The target is a DUF2690 domain-containing protein from Thermomonosporaceae.

Target sequence: MQIVHRTAFAIIAAAVTAGSLGPATSGSTAPTRPNQQSAPVRPTGFEPASVVKRGPCKVWINTKKLHGRWNAQGVVYSSSTVCGMKLERSHKRGKYKQISNFYLVKNGGQRNTGWHYDDHGYKTRVCLNLGSESSWHCGKGI

Starting binder sequence: QSEEEIAFQKMLDKFFEIEEQMKAPDNTPEPLPEKEEKKLQKVFKKFEKKMEKERNKFYKKYGKEYSYKFQ

All structures and binding effects described here are computed predictions, not experimental measurements.

## Trial 1: Phe44 and Glu48

What do Phe44→Gln and Glu48→Asp do in the binder's second helix? Phe44 lies against the target's Gln98, Ile99 and Ser100, while Glu48 touches its Phe102 and hydrogen-bonds to its Trp136.

Predicted affinity decreases, so the starting design remains the parent for the next trial. Gln44 reaches only Gln98, and the shorter Asp48 loses the Trp136 bond. Either loss could be responsible.

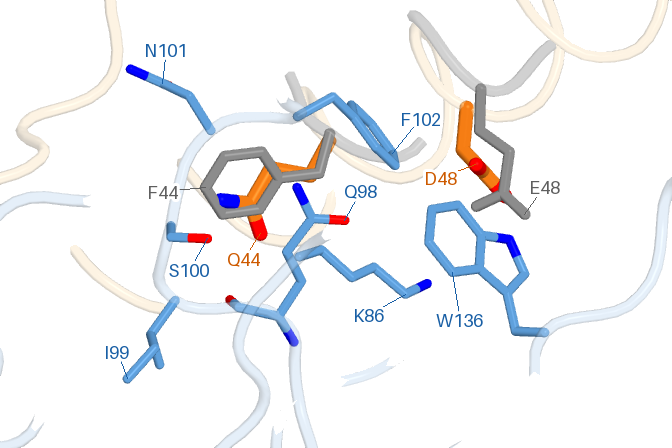
Phe44→Gln and Glu48→Asp near the target's Gln98, Phe102 and Trp136, with old side chains in gray, new ones in orange and target residues in blue. The close-ups each come from a single predicted structure, whose polar contacts are dashed; the description keeps to bonds found in a majority of the models.

## Trial 2: Asp26 and Phe44

How does the binder respond to Asp26→Thr with Phe44→Ile? Asp26, in its long loop, hydrogen-bonds to the target's Tyr103, Gly114 and His116, and Phe44 covers target residues 98–100.

It is predicted to bind more weakly. Thr26 keeps only the bonds made by its backbone, and Ile44 touches just Gln98. Hydrophobicity alone may not replace a broad ring.

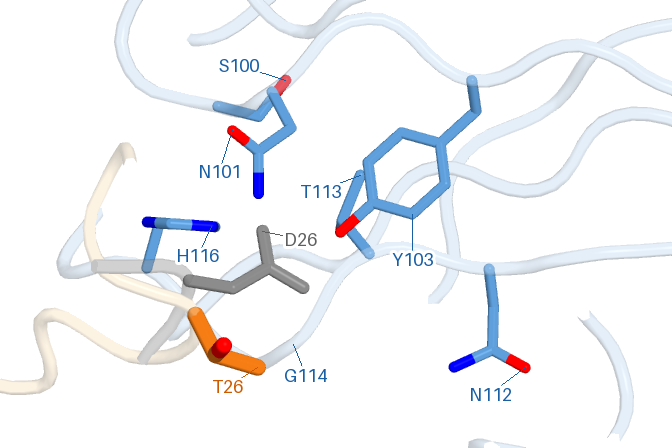
Asp26→Thr beside the target's Tyr103, Gly114 and His116.

## Trial 3: Phe16 and Phe44

What follows from Phe16→Glu and Phe44→Thr? Phe16, in the first helix, rests on the target's Val82, Leu104 and Lys106, and Phe44 on the target loop around Ile99.

Predicted affinity decreases sharply. Glu16 retains only Leu104, and Thr44 only Gln98, though it bonds to that residue's backbone. Stripping aromatic cover from both patches is the likely cost.

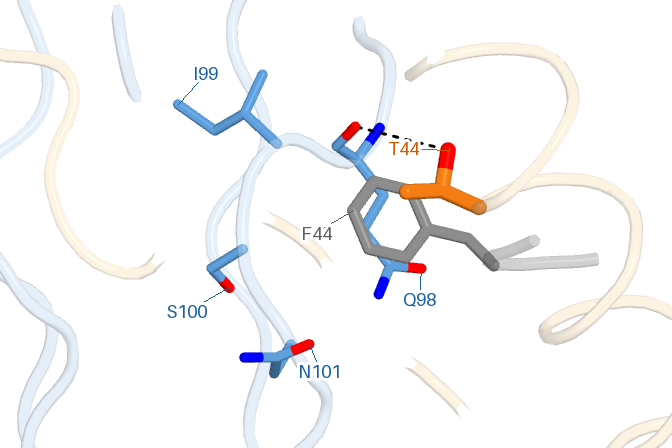
Phe44→Thr with the target's Gln98, Ile99 and Ser100.

## Trial 4: Met22 and Pro31

What happens with Met22→Val and Pro31→Leu, both in the binder's loop? Met22 touches the target's Asn101 and Phe102, and Pro31 sits against its Tyr117 and Tyr122.

The pair is expected to enhance affinity, and this design becomes the parent. Val22 keeps only Asn101, but the binder's Phe44 now reaches Phe102. Leu31 meets the same tyrosines and may fit their rings better, although neither substitution is tested alone.

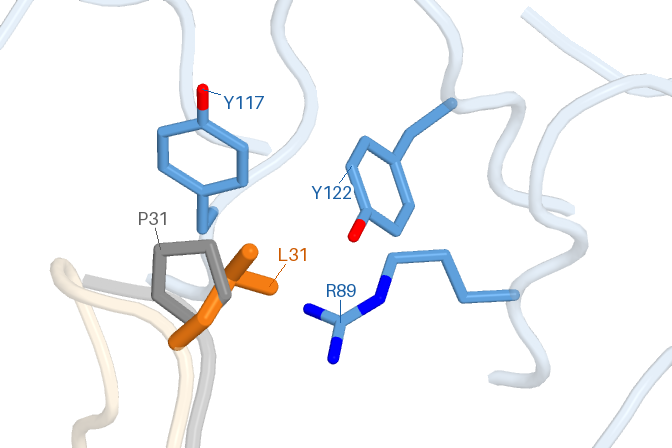
Pro31→Leu beside the target's Tyr117 and Tyr122.

## Trial 5: Glu30 and Arg55

How do Glu30→Thr and Arg55→Ala affect the interface? Glu30 only grazes the target's Tyr117. Arg55, in the second helix, hydrogen-bonds to the target's Asn129 and the backbone of Gly131 and Glu133, and lies along Glu133 and Ser134.

The design is predicted to bind far more weakly. Neither new residue holds a lasting contact. Arg55 has much more to lose, making it the likelier cause.

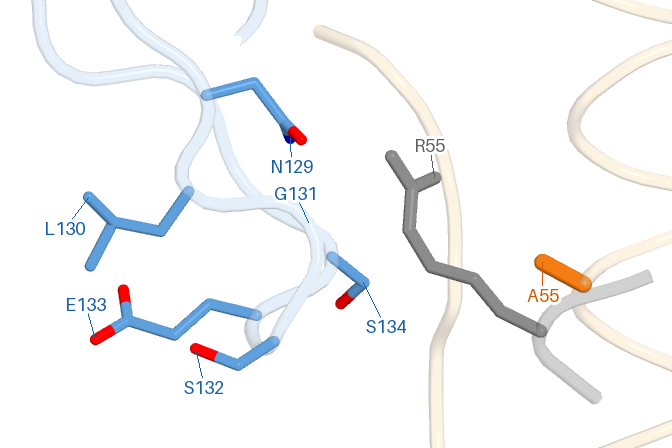
Arg55→Ala facing target residues Asn129 to Ser134.

## Trial 6: Pro29 and Arg55

What comes of Pro29→Thr with Arg55→Tyr? Pro29 skims the target's Leu66, Asn71, Trp115 and Tyr117, while Arg55 bonds into the target's 129–134 segment.

These substitutions are expected to reduce affinity. Thr29 settles against Asn71 and Trp115. Tyr55 covers residues 132–134 and bonds to the Ser132 backbone, but arginine's hydrogen bonds are gone, and bulk probably cannot replace them.

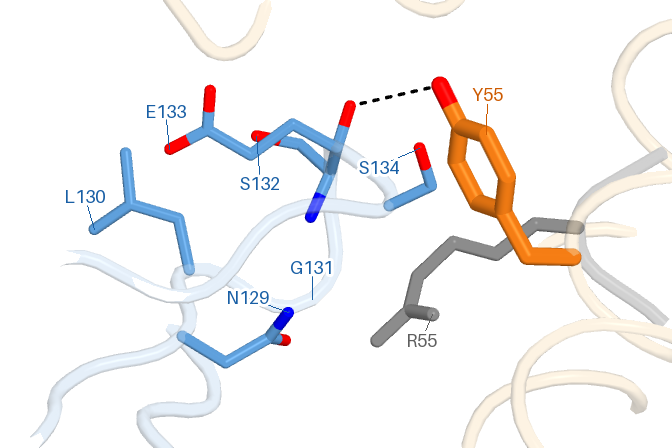
Arg55→Tyr with the target's Ser132, Glu133 and Ser134.

## Trial 7: Phe47 and Arg55

What is the effect of Phe47→Arg and Arg55→Gln in the second helix? Phe47 brushes the target's Phe102, and Arg55 engages its Asn129, Gly131, Glu133 and Ser134.

A large decrease in affinity is predicted. Arg47 stays peripheral. Gln55 preserves the backbone bonds to Gly131 and Glu133, so those alone seem insufficient. Arginine's positive charge near Glu133 may matter, as may the loss of Phe47.

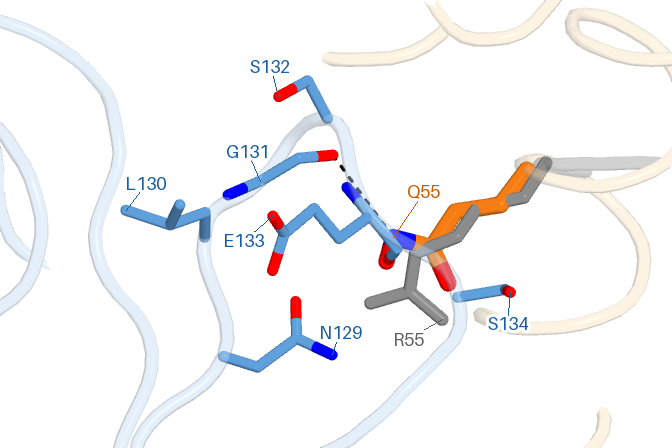
Arg55→Gln near the target's Gly131 and Glu133, with the old binder overlaid on the new pose.

## Trial 8: Glu48 and Arg55

How does the design fare with Glu48→Gln and Arg55→Lys? In this parent, Glu48 forms a salt bridge with the target's Lys86, touches Phe102 and bonds to Trp136. Arg55 holds the target's 129–134 segment.

Predicted affinity decreases. Neutral Gln48 gives up the salt bridge and the Trp136 bond. Lys55 bonds to Asn129 and Glu133 but misses Gly131, perhaps because an amine spans less than arginine's flat guanidinium group.

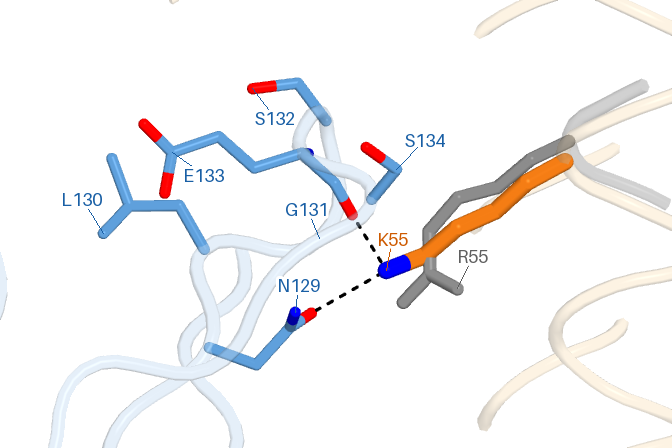
Arg55→Lys with the target's Asn129, Gly131 and Glu133.

## Trial 9: Phe15 and Asn27

What do Phe15→Met and Asn27→Glu bring? Phe15, in the first helix, rests on the target's Gly131. Asn27, in the loop, touches the target's Gly114 and bonds to the Trp115 backbone.

Predicted affinity is essentially unchanged, and the parent is kept. Met15 leaves Gly131, while Glu27 retains the backbone bond and adds packing against Trp115. Both may be tolerated, or a gain may offset a loss.

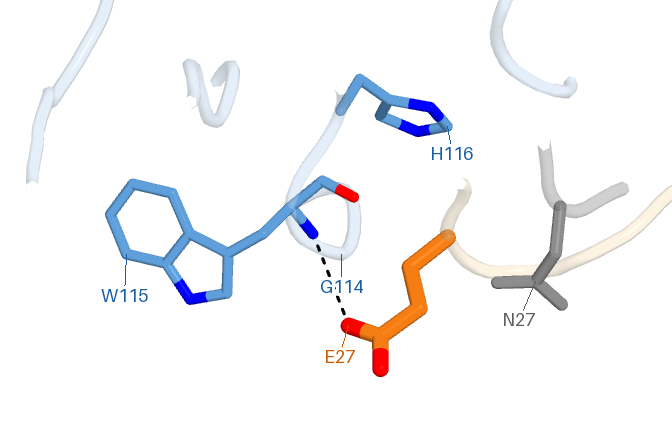
Asn27→Glu beside the target's Gly114 and Trp115.

## Trial 10: Phe16 and Phe44

Where do Phe16→Ala and Phe44→Trp lead? Phe16 covers the target's Val82 and residues 104–106, and Phe44 its residues 98–100 and Phe102.

The binder is predicted to bind more weakly. Trp44 trades Phe102 for packing and a hydrogen bond with Asn101, while Ala16 scarcely reaches Leu104. The uncovered hydrophobic patch plausibly outweighs anything tryptophan adds.

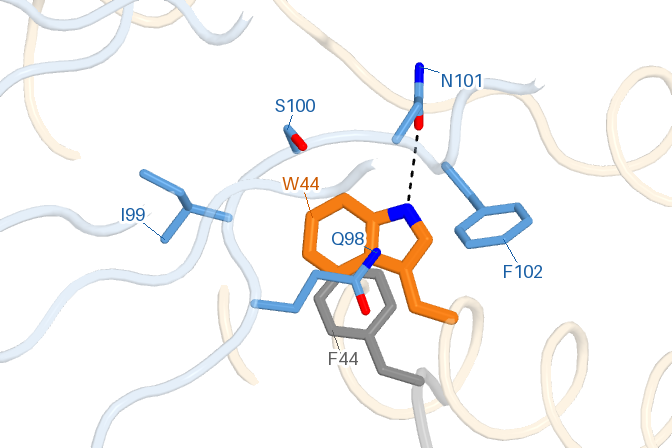
Phe44→Trp along target residues Gln98 to Phe102.

## Trial 11: Pro29 and Arg55

What results from Pro29→Gln with Arg55→Gly? Pro29 lies loosely near the target's Leu66 and Trp115, and Arg55 bonds to its Asn129, Gly131 and Glu133.

This combination is expected to reduce affinity greatly. Gln29 leans on Leu66 and Trp115, but Gly55 has no stable contact and the binder shifts on the target. Glycine removes a probable anchor and may also loosen the helix.

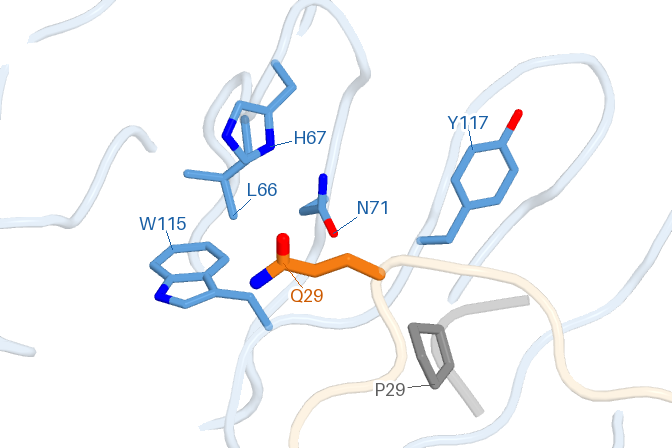
Pro29→Gln near the target's Leu66 and Trp115.

## Trial 12: Glu52 and Ser67

What changes with Glu52→Asp and Ser67→Ala? Glu52, in the second helix, hydrogen-bonds to the target's Ser134. Ser67, in the third, has only a glancing contact with the target's Ser132.

The design is predicted to bind more tightly and becomes the new parent. Both new residues touch the target only lightly, and the bonds from position 52 to Ser134 and from Arg55 to Asn129 disappear. The contacts do not explain the gain, though alanine may stabilize its helix.

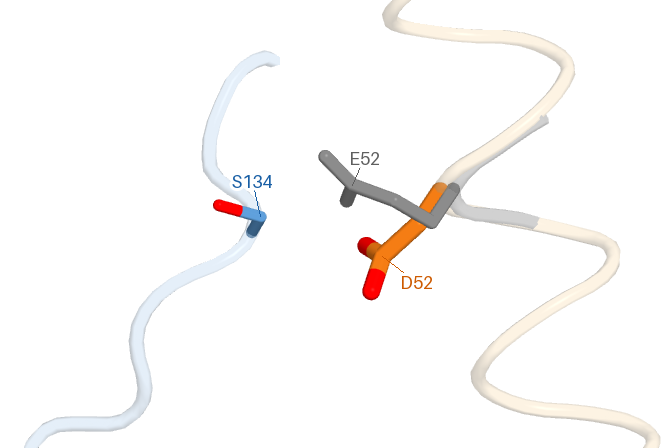
Glu52→Asp beside the target's Ser134.

## Trial 13: Glu30 and Arg55

How does this parent take Glu30→Pro and Arg55→Lys? Glu30 brushes the target's Tyr117, and Arg55 bonds to the backbone of its Gly131 and Glu133.

Predicted affinity decreases steeply. Lys55 reaches Asn129 and Glu133 but again misses Gly131, suggesting that charge alone is not enough. Pro30 makes no lasting contact and may distort the loop, where the binder's Asp26 loses its backbone bond to the target's Gly114.

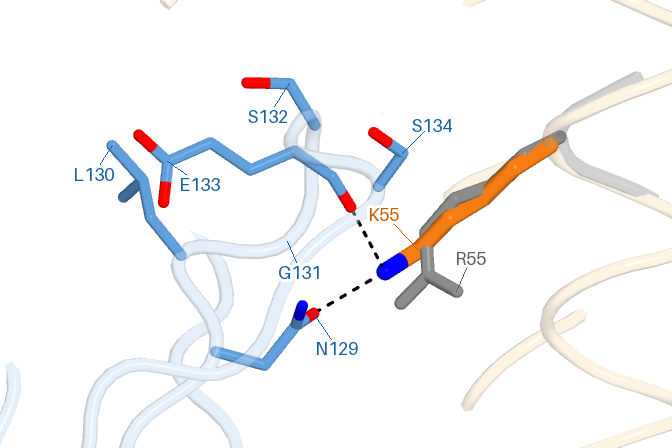
Arg55→Lys facing target residues Asn129 to Ser134.

## Trial 14: Phe15 and Asp26

What happens under Phe15→Gln and Asp26→Gln? Phe15 lies on the target's Gly131, while Asp26 bonds to its Asn101 and, through the binder's backbone, to Gly114 and His116.

Much weaker binding is predicted, in a different pose. Gln15 leaves Gly131, and Gln26 pairs with the target's Leu104 backbone and touches Tyr103. The loop's original alignment may depend on the short aspartate, though both substitutions could contribute.

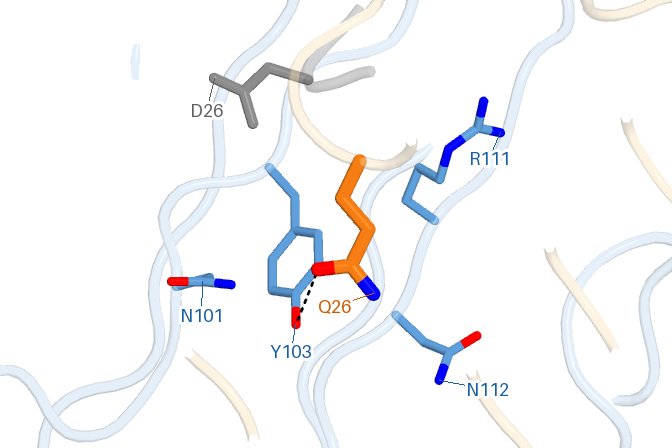
Asp26→Gln near the target's Asn101 and Tyr103, with the old binder overlaid on the new pose.

## Trial 15: Leu31 and Phe47

How do Leu31→Tyr and Phe47→Asp play out? Leu31 nestles against the target's Tyr117 and Tyr122, and Phe47 just reaches its Phe102.

They are expected to reduce affinity. Neither new side chain stays on the target, and the binder's Thr28 loses its backbone bond to the target's Trp115. Tyrosine may be too large for leucine's place, and aspartate is a poor helix former.

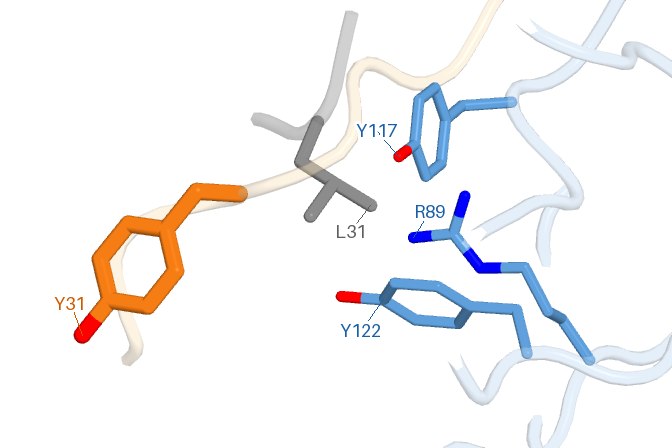
Leu31→Tyr with the target's Tyr117 and Tyr122.

## Trial 16: Thr28 and Glu37

What do Thr28→Asn and Glu37→Asp do? Thr28 pairs its backbone with the target's Trp115 and Tyr117 and bonds to His116. Glu37, in the second helix, forms a salt bridge with the target's Arg89.

Predicted affinity decreases substantially. Asn28 keeps the His116 bond but loses the backbone pairing, which threonine's preference for extended conformations probably supports. Asp37 appears too short to reach Arg89.

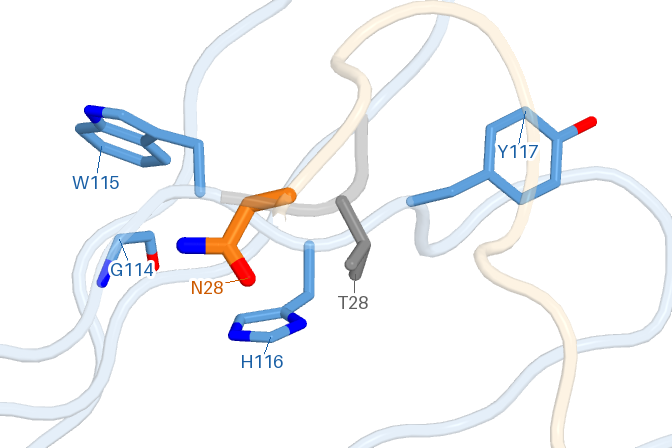
Thr28→Asn along target residues Gly114 to Tyr117.

## Trial 17: Ala24 and Asp26

How does the loop respond to Ala24→Tyr and Asp26→Trp? Both original residues bond to the target's Asn101, and Asp26 also to its Gly114 and His116.

The design is predicted to bind more weakly, and its pose moves. Tyr24 holds no contact, and Trp26 has only a backbone bond to Asn101. The large rings probably cannot fit where the loop runs close to the target.

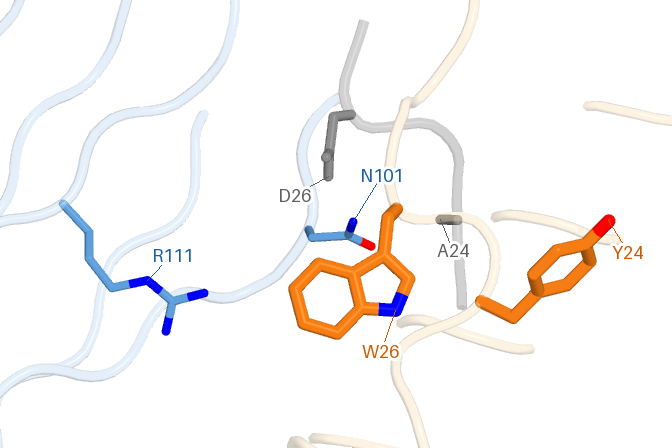
Ala24→Tyr and Asp26→Trp near the target's Asn101 and Arg111, with the old binder overlaid on the new pose.

## Trial 18: Leu31 and Phe44

What is the result of Leu31→Lys with Phe44→Tyr? Leu31 contacts the target's Tyr117 and Tyr122, and Phe44 spans its residues 98–100 and Phe102.

A decrease in affinity is predicted. Tyr44 gains a bond to the Ile99 backbone but loses Phe102, and Lys31 leaves the tyrosines. As in trial 15, Thr28's bond to the target's Trp115 goes too, suggesting that leucine helps seat the loop.

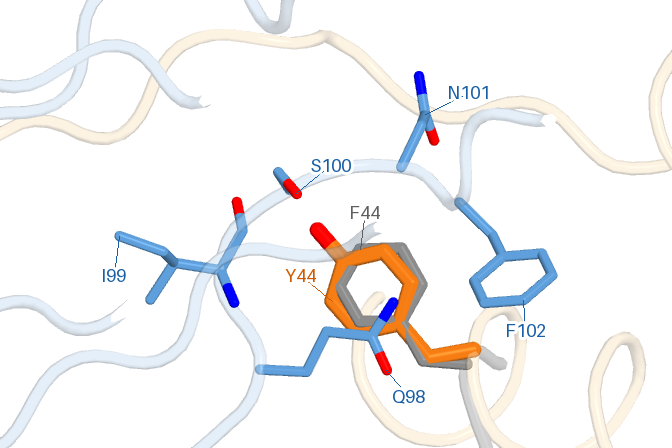
Phe44→Tyr beside the target's Ile99 and Phe102.

## Trial 19: Phe15 and Ala24

What follows from Phe15→Tyr and Ala24→Tyr? Phe15 rests on the target's Gly131, and Ala24's backbone bonds to its Asn101.

The pair is expected to reduce affinity markedly. Both contacts survive, and Tyr15 adds a bond to Gly131, so they do not explain the drop. Tyr24 may disturb the loop, since the binder's Asp26 rearranges and loses its bond to the target's His116.

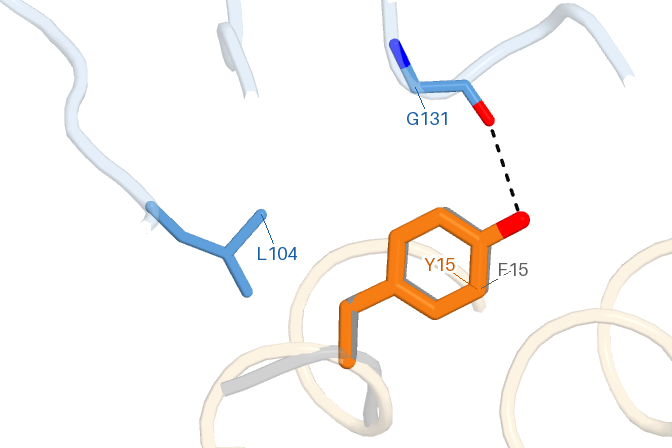
Phe15→Tyr with the target's Leu104 and Gly131.

## The resulting design

The best design comes from trial 12 and carries Met22→Val, Pro31→Leu, Glu52→Asp and Ser67→Ala. It is predicted to bind more tightly than the start, with a confidently modelled interface.

Final sequence: QSEEEIAFQKMLDKFFEIEEQVKAPDNTPELLPEKEEKKLQKVFKKFEKKMDKERNKFYKKYGKEYAYKFQ

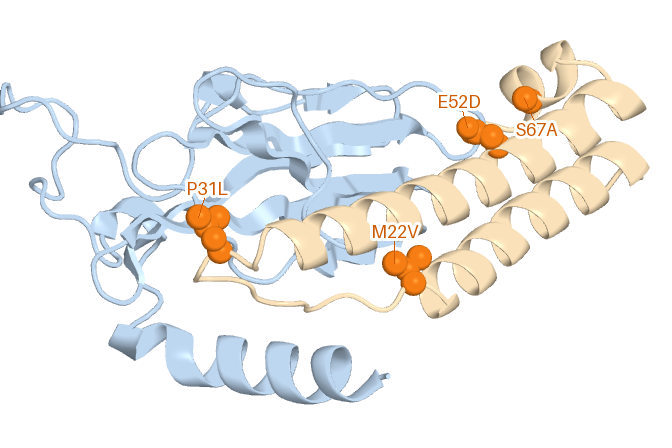
The final complex, with the target in pale blue, the binder in pale orange and side chains that differ from the start as orange spheres.

## What this target wants

Because substitutions come in pairs, preferences at single positions are inferences. The predictions most consistently favor arginine at binder position 55, against the target's Gly131–Ser134 loop, and phenylalanine at 44, across its Gln98–Phe102 loop. They also favor Phe16 over the target's Val82 and Leu104, and a compact nonpolar residue such as Leu31 against its Tyr117 and Tyr122.

In the binder's loop, they favor small Ala24, Asp26 and Thr28, which preserve bonds to the target's Asn101 and Gly114–Tyr117 stretch. Glutamates at binder positions 19, 37 and 48 complement the target's Arg111, Arg89 and Lys86, although Glu19 is never varied.

The predictions disfavor replacing Arg55, even with lysine, shrinking Phe16 or Phe44, shortening Glu37 or Glu48, placing polar groups at 15, and crowding positions 24 and 26 with large rings. New hydrogen bonds do not appear to compensate when the existing packing or loop alignment is lost.